# Fitting an antibody to a bacterial single-stranded DNA-binding protein

A protein surface that mixes charged and nonpolar groups poses a chemical problem: a binder has to cover the oily patches without stranding the charges away from water or a partner. This site on the single-stranded DNA-binding protein from Pseudomonadota presented such a mixture, spread over several strands and a short loop.

Target sequence: MSLNEAKLIGHVGRDPETRYLPSGDAVVNFSVATTDKWRDKTTNEQREATEWHRVTAFGKLAEIIDKHVRKGTQVYVSGKIVTRKWTDQSGVEKYSTEIKADTLQMLGGKPAGAEDGESYSRTKPADQPAPSSLAAMDDDIPF

Starting antibody Fv: VH: QVQLQESGPGLVKPSETLSLTCTVSGFSPGIYVDHWVRQAPGKGLEWLGVIYRDGTTYYNTPFTSRLTISVDTSKNQFSLKLSSVTAADTAVYYCARYPSLSAPHWGQGTLVTVSS VL: EIVLTQSPDFQSVTPKEKVTITCRASQSVYEMLHWYQQKPDQSPKLLIKHATELVSGIPSRFSGSGSGTDFTLTINSLEAEDAATYYCQQLTETISTFGQGTKLEIK

The two are predicted to dock like this:
Amino acid sequence: MSLNEAKLIGHVGRDPETRYLPSGDAVVNFSVATTDKWRDKTTNEQREATEWHRVTAFGKLAEIIDKHVRKGTQVYVSGKIVTRKWTDQSGVEKYSTEIKADTLQMLGGKPAGAEDGESYSRTKPADQPAPSSLAAMDDDIPF
Amino acid sequence: QVQLQESGPGLVKPSETLSLTCTVSGFSPGIYVDHWVRQAPGKGLEWLGVIYRDGTTYYNTPFTSRLTISVDTSKNQFSLKLSSVTAADTAVYYCARYPSLSAPHWGQGTLVTVSS
Amino acid sequence: EIVLTQSPDFQSVTPKEKVTITCRASQSVYEMLHWYQQKPDQSPKLLIKHATELVSGIPSRFSGSGSGTDFTLTINSLEAEDAATYYCQQLTETISTFGQGTKLEIK
């Protein structure tokens, strides 16, 4: 008997990217940031570390995410840890650790700071506001 | 009801191009991906490739130099061309449509024989 | 390329028995795996989609299980009409693949 579970509450780093598989199903990939904060016992300074998690969702959940989740959206994600093997252009085998989402819930309300009149074709109206602090983290997104 | 029908010559000479068309009728609107699959006599299913409505294609690796899949959305048709055929390309060829929200639809298949 | 390996290649079975067919993927395909039945001179017929979803109109004696790399098709109480070849198909990448097939015969 084994257990494989991952649960995250964090902020989406970039607008999710949606594509369709040969099955006709939607698939979406995005990243979620989680931040731990603590006080360094030696220096007594407040420290923090941010981890970025690759999240993949399929089918109807992917379509919901495509419609409603944007950069900065706070989400709850529950799913399974999976590792994908792939081969780069040099023929070297690589491994990526991902969360395959089983459920996702958007947290918070409608976006309060969303810029009106933006012409970005990738931006969709969000049902929930983006936290203002996430905008400062944009340049640190690794994927 | 959604129906797919393969059409094209049943006999192709070696070194020539195998050409098939799949005609789709009864289709409901929505997102779908169209497939070609073949099966040599007595053998298993072999996936050949897909085409999306916008014309984007992906081919199984052994066929990338010989296979062309195309679409004509105005006629609700998609097509297969396989160049430089040999006896090893003798197979039943199936077309299939995979809609995003329902089960795939398969054609009945058509036998193509590569022979002098 | 994602390789799907089915087991067994062939099985001779008695009616009313439980039959289990496995499909192992060379890397995770999540739940993006379909099961097909094919009878001689017919096109493949979808039985199970997304590893576990029974397709409308398919008898409830068919079921699917698994995720990631290990998948199972189960026929509970085999009927004579279930003699056929069964295939798994993965659909997680731009290039799809089929397993090599499992032929079931009735004793």

All structures and binding outcomes described here came from computation, and none from experiment. Residues are numbered sequentially along each chain. Each mutant was compared with the parent, meaning the best design up to that point.

## Around the target's Tyr20 to Ser23 segment

The mutation VH I31L changed an isoleucine in CDR-H1 that rested against target Tyr20. The mutant's predicted affinity was lower than the parent's, and Ile31 stayed. No reliable model of the complex emerged, so the contacts could not explain why moving a branch in the side chain mattered.

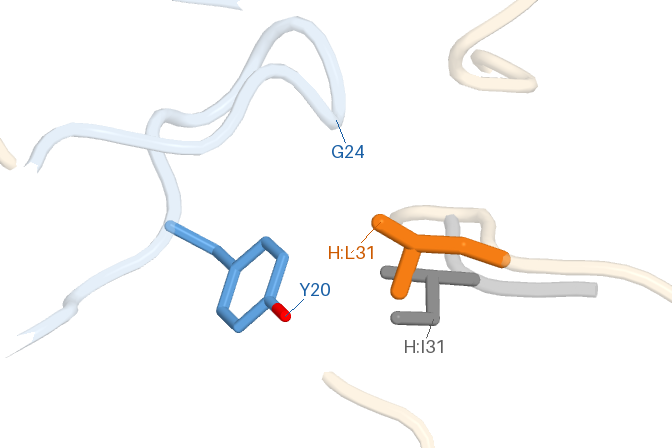
VH I31L is shown with target Tyr20 and Gly24, with the old side chain in gray, the new one in orange and target residues in blue. Only one of the repeated predictions is pictured each time, with dashes for its possible hydrogen bonds; some don't hold up in repeat predictions, and the text doesn't count them.

VL L91V shortened a CDR-L3 leucine that lay against target Pro22 and Ser23. With the parent as the baseline, the mutation lowered computed affinity and was dropped. Valine still reached Ser23 but lost Pro22, suggesting that leucine's extra length helped cover the loop. Elsewhere, VL Glu31 gained packing against target Lys100, while VL Gln27 lost a hydrogen bond to the backbone of target Lys85 and VL Glu93 lost its salt bridge.

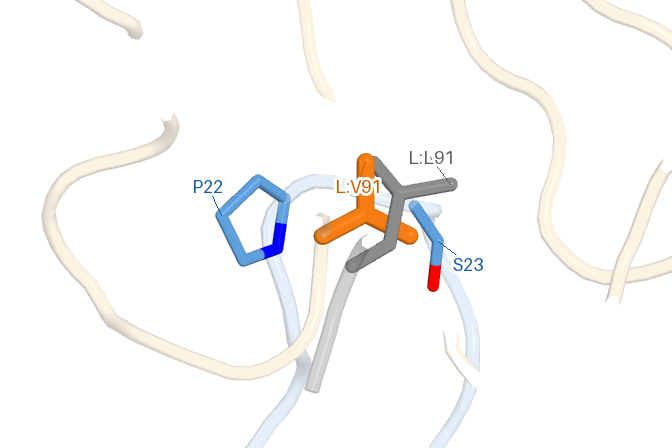
VL L91V is shown with target Pro22 and Ser23.

## The light chain near target Arg84

VL E93D removed one methylene from the CDR-L3 glutamate that formed a salt bridge with target Arg84. The modelled interaction gained strength, and this mutant became the parent. Aspartate paired with target Arg19 instead. Since the charge was unchanged, the gain probably came from geometry, with the shorter acid suiting a different arginine.

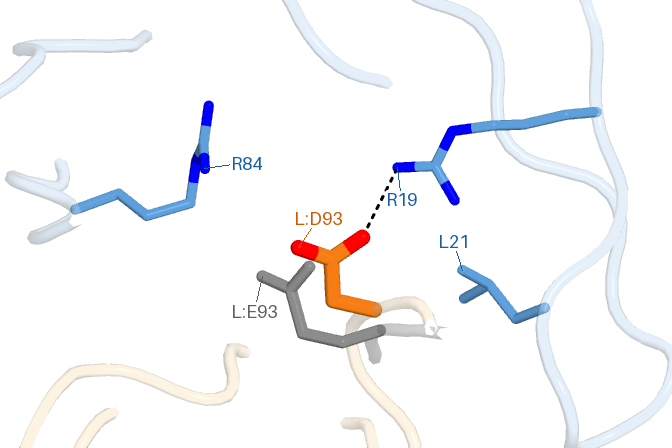
VL E93D is shown with target Arg19, Leu21 and Arg84.

VL S28G removed a CDR-L1 side chain that only grazed target Val82 and Thr83. Binding was predicted to strengthen, and the mutation was carried forward. The antibody shifted, and the Gly28 backbone formed a hydrogen bond to target Arg84. VL Tyr30 gained contact with the same arginine, although VL Gln27 lost its bond to the backbone of target Lys85. Glycine allows backbone shapes that other residues resist, which may have let the loop settle closer.

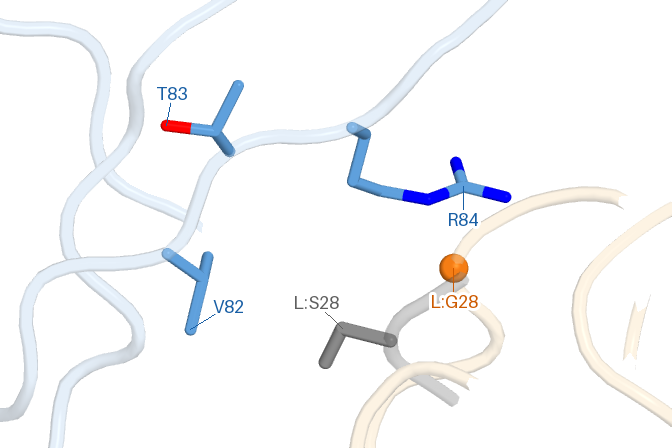
VL S28G is shown with target Val82, Thr83 and Arg84.

VL T92F put an aromatic ring in place of a CDR-L3 threonine that made only marginal contact with target Arg19, Leu21 and Arg84. Predicted affinity was far higher, making this mutant the new parent. The ring nestled against target Leu21, Phe58 and Arg84, probably covering nonpolar surface that threonine had left open. Arginine can also suit a ring, offering both a hydrocarbon stem and a flat, charged tip.

The pose shifted as well. VH Ser100 traded packing for a hydrogen bond to the backbone of target Gly24, the VH Leu101 backbone bonded to target Asp25, and VL Gln27 met target Trp86. VL Tyr30 drew away from target Val82 and Lys100.

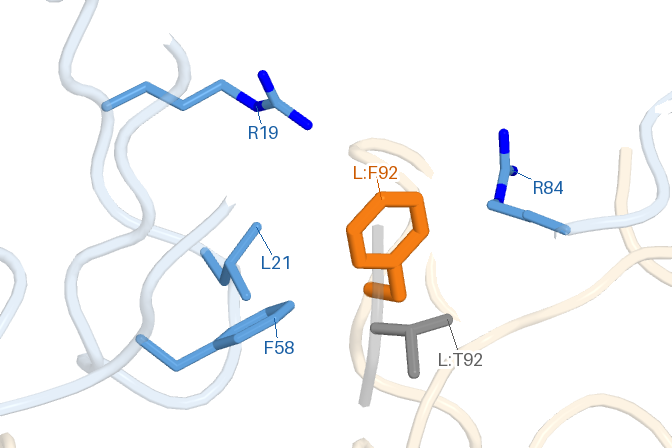
VL T92F is shown with target Arg19, Leu21, Phe58 and Arg84.

## The CDR3 loops along the target's loop and helix

VH L101K placed a positive charge in CDR-H3, where leucine had bonded to target Asp25 through its backbone. The mutation kept expected affinity near baseline, and the parent was retained. Lysine lost that bond and only brushed target Glu63, forming no salt bridge. VH Ser100 returned from hydrogen bonding to packing at target Gly24, and VL Tyr30 lost packing with target Glu98. These changes apparently had little net weight.

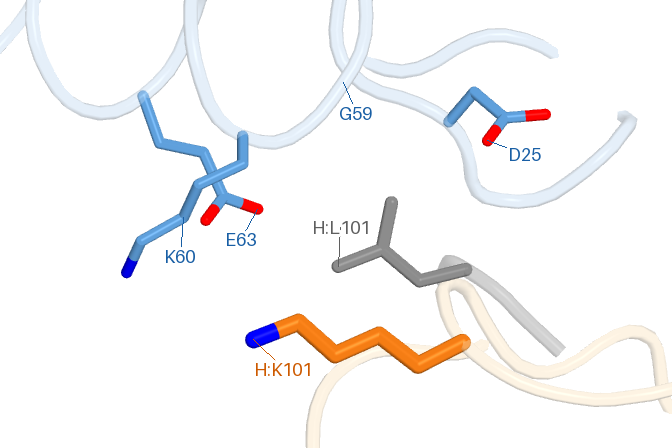
VH L101K is shown with target Asp25, Gly59, Lys60 and Glu63.

VL S96F enlarged a CDR-L3 serine that scarcely reached target Pro22. The modelled interaction lost a great deal of strength, so serine stayed. The new ring pressed against target Pro22 and Ser23, and VL Glu31 gained packing with target Lys100. However, VL Leu91 lost Pro22 and VL Phe92 lost target Leu21. The ring likely crowded its neighbors out of contacts worth more than its own.

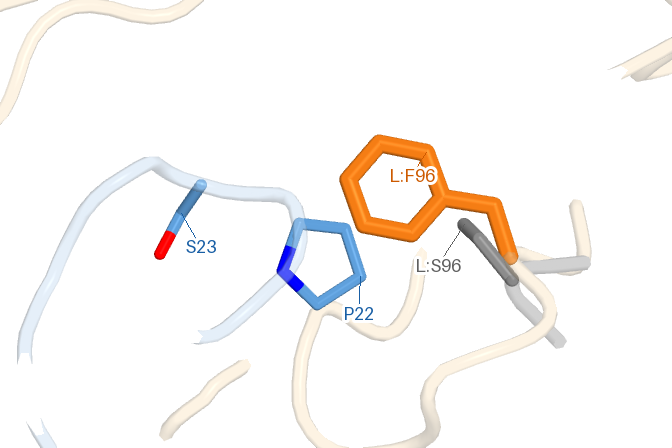
VL S96F is shown with target Pro22 and Ser23.

VH L101E introduced a negative charge at the leucine whose backbone bonded to target Asp25. Binding was predicted to remain about the same, and the mutation was not kept. Glutamate lay along target Lys60 and formed a salt bridge with it, but also sat near the like charge of target Glu63. That repulsion, together with the loss of the CDR-H3 hydrogen bonds to target Gly24 and Asp25, may have offset the new pairing.

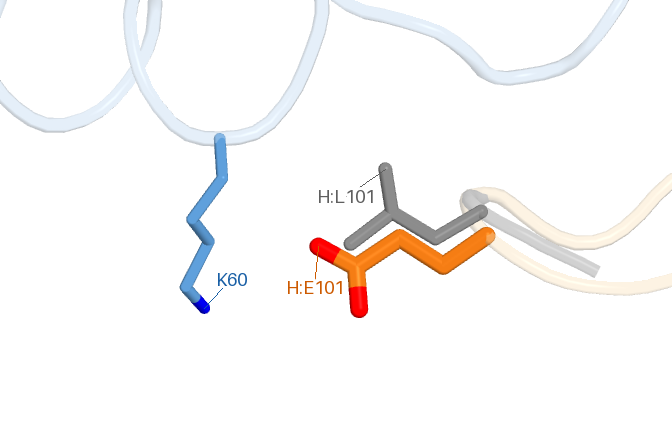
VH L101E is shown with target Lys60, with the parent laid onto the new pose.

## The light chain around target Phe58

VL E31P replaced the CDR-L1 glutamate that formed a salt bridge with target Lys100. Computed affinity was lower than the parent's, and glutamate was retained. Proline touched target Phe58 and Lys100 but had no charge to offer, and VL Tyr30 lost its packing against target Glu98. The missing salt bridge was a plausible cause, although proline's constraint on the backbone could also have contributed.

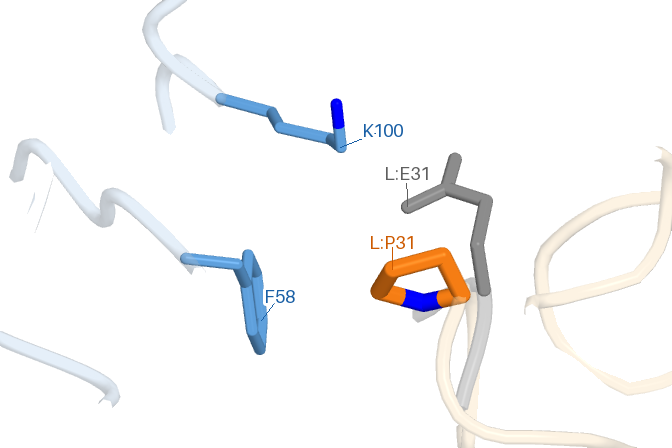
VL E31P is shown with target Phe58 and Lys100, with the parent laid onto the new pose.

VL F92Y added a hydroxyl to the ring seated against target Leu21, Phe58 and Arg84. This left predicted affinity near baseline, and Phe92 stayed. Tyrosine touched the same residues, suggesting that the ring did the work and the hydroxyl was simply tolerated.

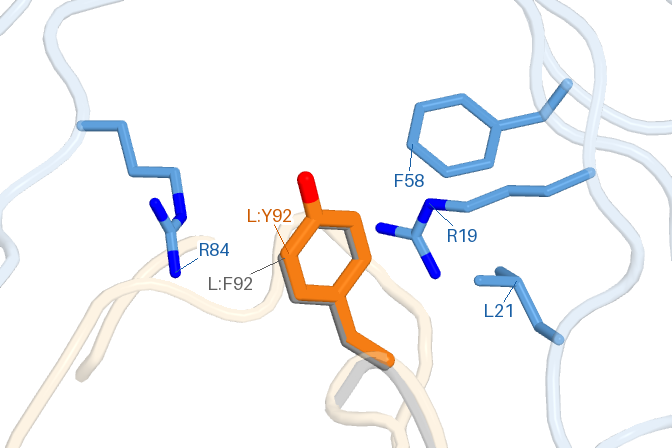
VL F92Y is shown with target Arg19, Leu21, Phe58 and Arg84.

## The CDR3 loops beside target Pro22 to Asp25

VH Y98L exchanged a CDR-H3 tyrosine that leaned on target Ser23 for an aliphatic residue. The modelled interaction kept roughly the strength of the parent, which remained in place. Leucine still met Ser23, so this contact did not seem to need a ring. The CDR-H3 hydrogen bonds to target Gly24 and Asp25 disappeared, as did packing between VL Tyr30 and target Glu98, while VH Ser100 came to rest against Gly24.

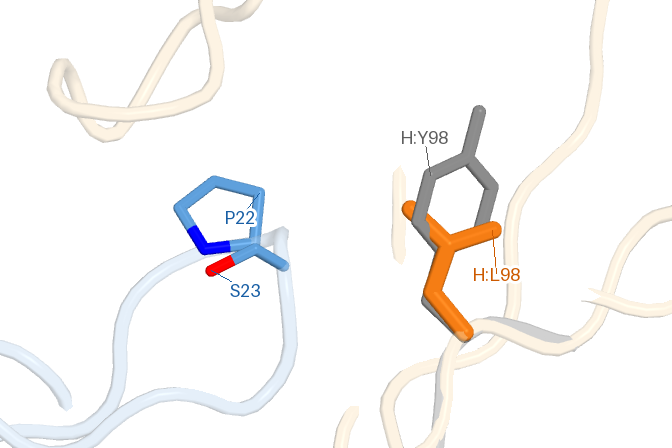
VH Y98L is shown with target Pro22 and Ser23, with the parent laid onto the new pose.

VL D93S removed the charge from an aspartate that, in this parent, only skimmed target Pro22. Binding was expected to persist essentially unchanged, and Asp93 was kept. Serine made the same faint contact. The earlier salt bridge to target Arg19 was already absent after the intervening shifts in pose, which probably explained why the charge had become dispensable.

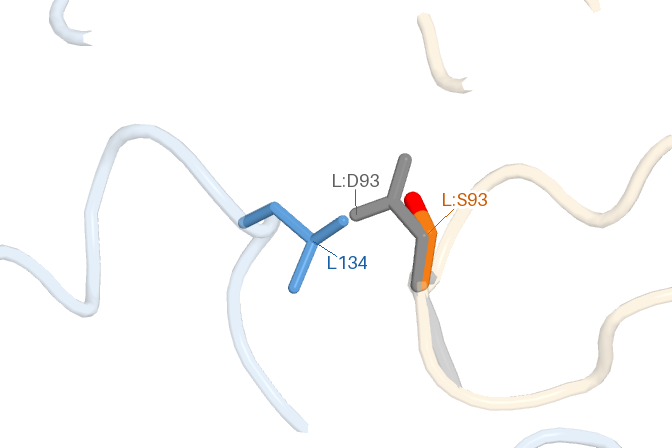
VL D93S is shown with target Leu134, with the parent laid onto the new pose.

VH L101F substituted a ring for the leucine whose main chain bonded to target Asp25. Predicted affinity was similar, and the parent stood. Phenylalanine gave up the bond and spread across target Gly59, Lys60 and Glu63. This largely polar patch probably offered little reward for nonpolar cover.

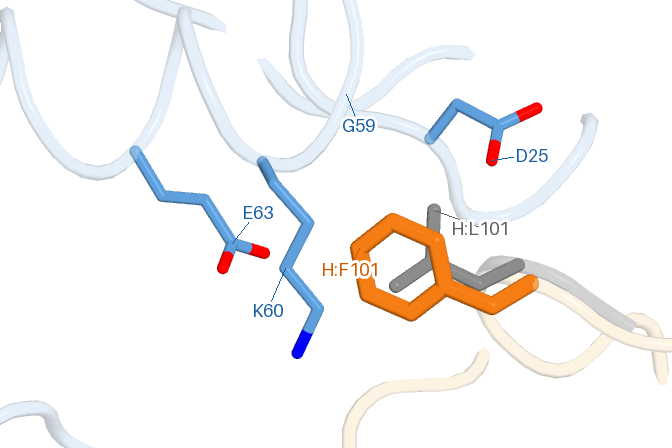
VH L101F is shown with target Asp25, Gly59, Lys60 and Glu63, with the parent laid onto the new pose.

VH L101G removed the whole side chain from that same backbone partner of target Asp25. The mutation held computed affinity near baseline and was not carried forward. Glycine preserved the hydrogen bond, and VH Ser100 added packing against target Gly24. With lysine, glutamate, phenylalanine and glycine all ranking alongside leucine, the side chain here appeared to matter little.

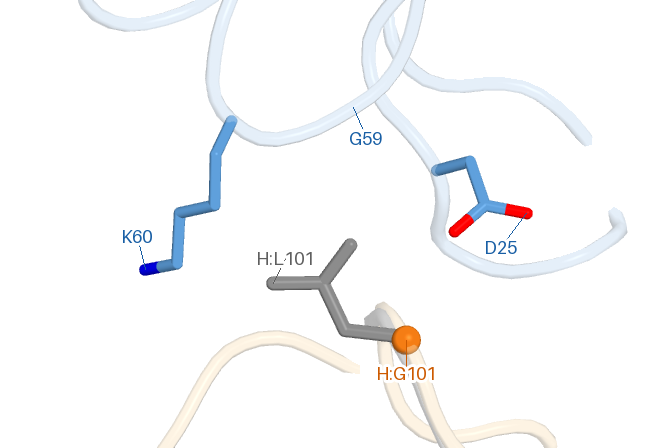
VH L101G is shown with target Asp25, Gly59 and Lys60.

## The interface as a whole

The best design in the series combined VL S28G, T92F and E93D. Its predicted binding was far stronger than that of the starting antibody, and its interface was modelled with confidence.

Final sequences: VH: QVQLQESGPGLVKPSETLSLTCTVSGFSPGIYVDHWVRQAPGKGLEWLGVIYRDGTTYYNTPFTSRLTISVDTSKNQFSLKLSSVTAADTAVYYCARYPSLSAPHWGQGTLVTVSS VL: EIVLTQSPDFQSVTPKEKVTITCRASQGVYEMLHWYQQKPDQSPKLLIKHATELVSGIPSRFSGSGSGTDFTLTINSLEAEDAATYYCQQLFDTISTFGQGTKLEIK

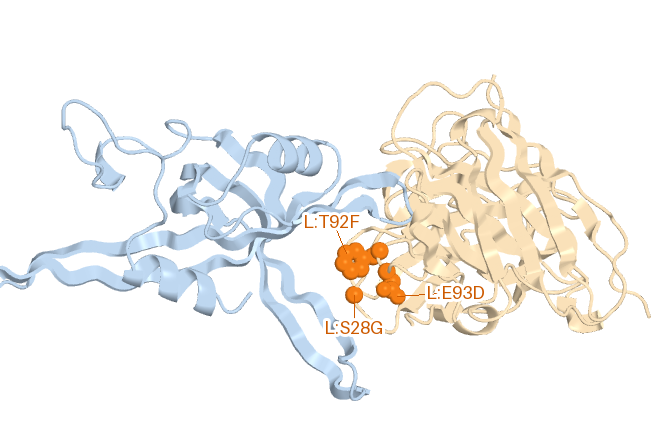
The whole final complex is shown with the target in pale blue, the binder in pale orange and the side chains that differ from the start as orange spheres.

Above all, the predictions favored an aromatic ring at VL 92, either phenylalanine or tyrosine, against target Leu21, Phe58 and Arg84. They also favored glycine at VL 28, whose backbone bonded to target Arg84 and Lys85 in the final model. Glutamate suited VL 31 opposite target Lys100, leucine suited VL 91 over target Pro22 and Ser23, and isoleucine suited VH 31 beside target Tyr20.

Other contacts were present but untested by mutation. VH Val33, His35 and Tyr52 gathered around target Tyr20 and Pro22, while VL Tyr30, Met32 and His50 covered the area around target Asp25, Phe58 and Glu98.

The predictions left freedom at VH 101 and accepted leucine at VH 98. At VL 93 they preferred aspartate to glutamate in the early pose, and serine served equally well in the later one. They argued most strongly against a bulky ring at VL 96, and also against valine at VL 91, proline at VL 31 and leucine at VH 31. Added bulk was favored where it covered the target's nonpolar patch, and disfavored where it seemed to dislodge neighbors already in place.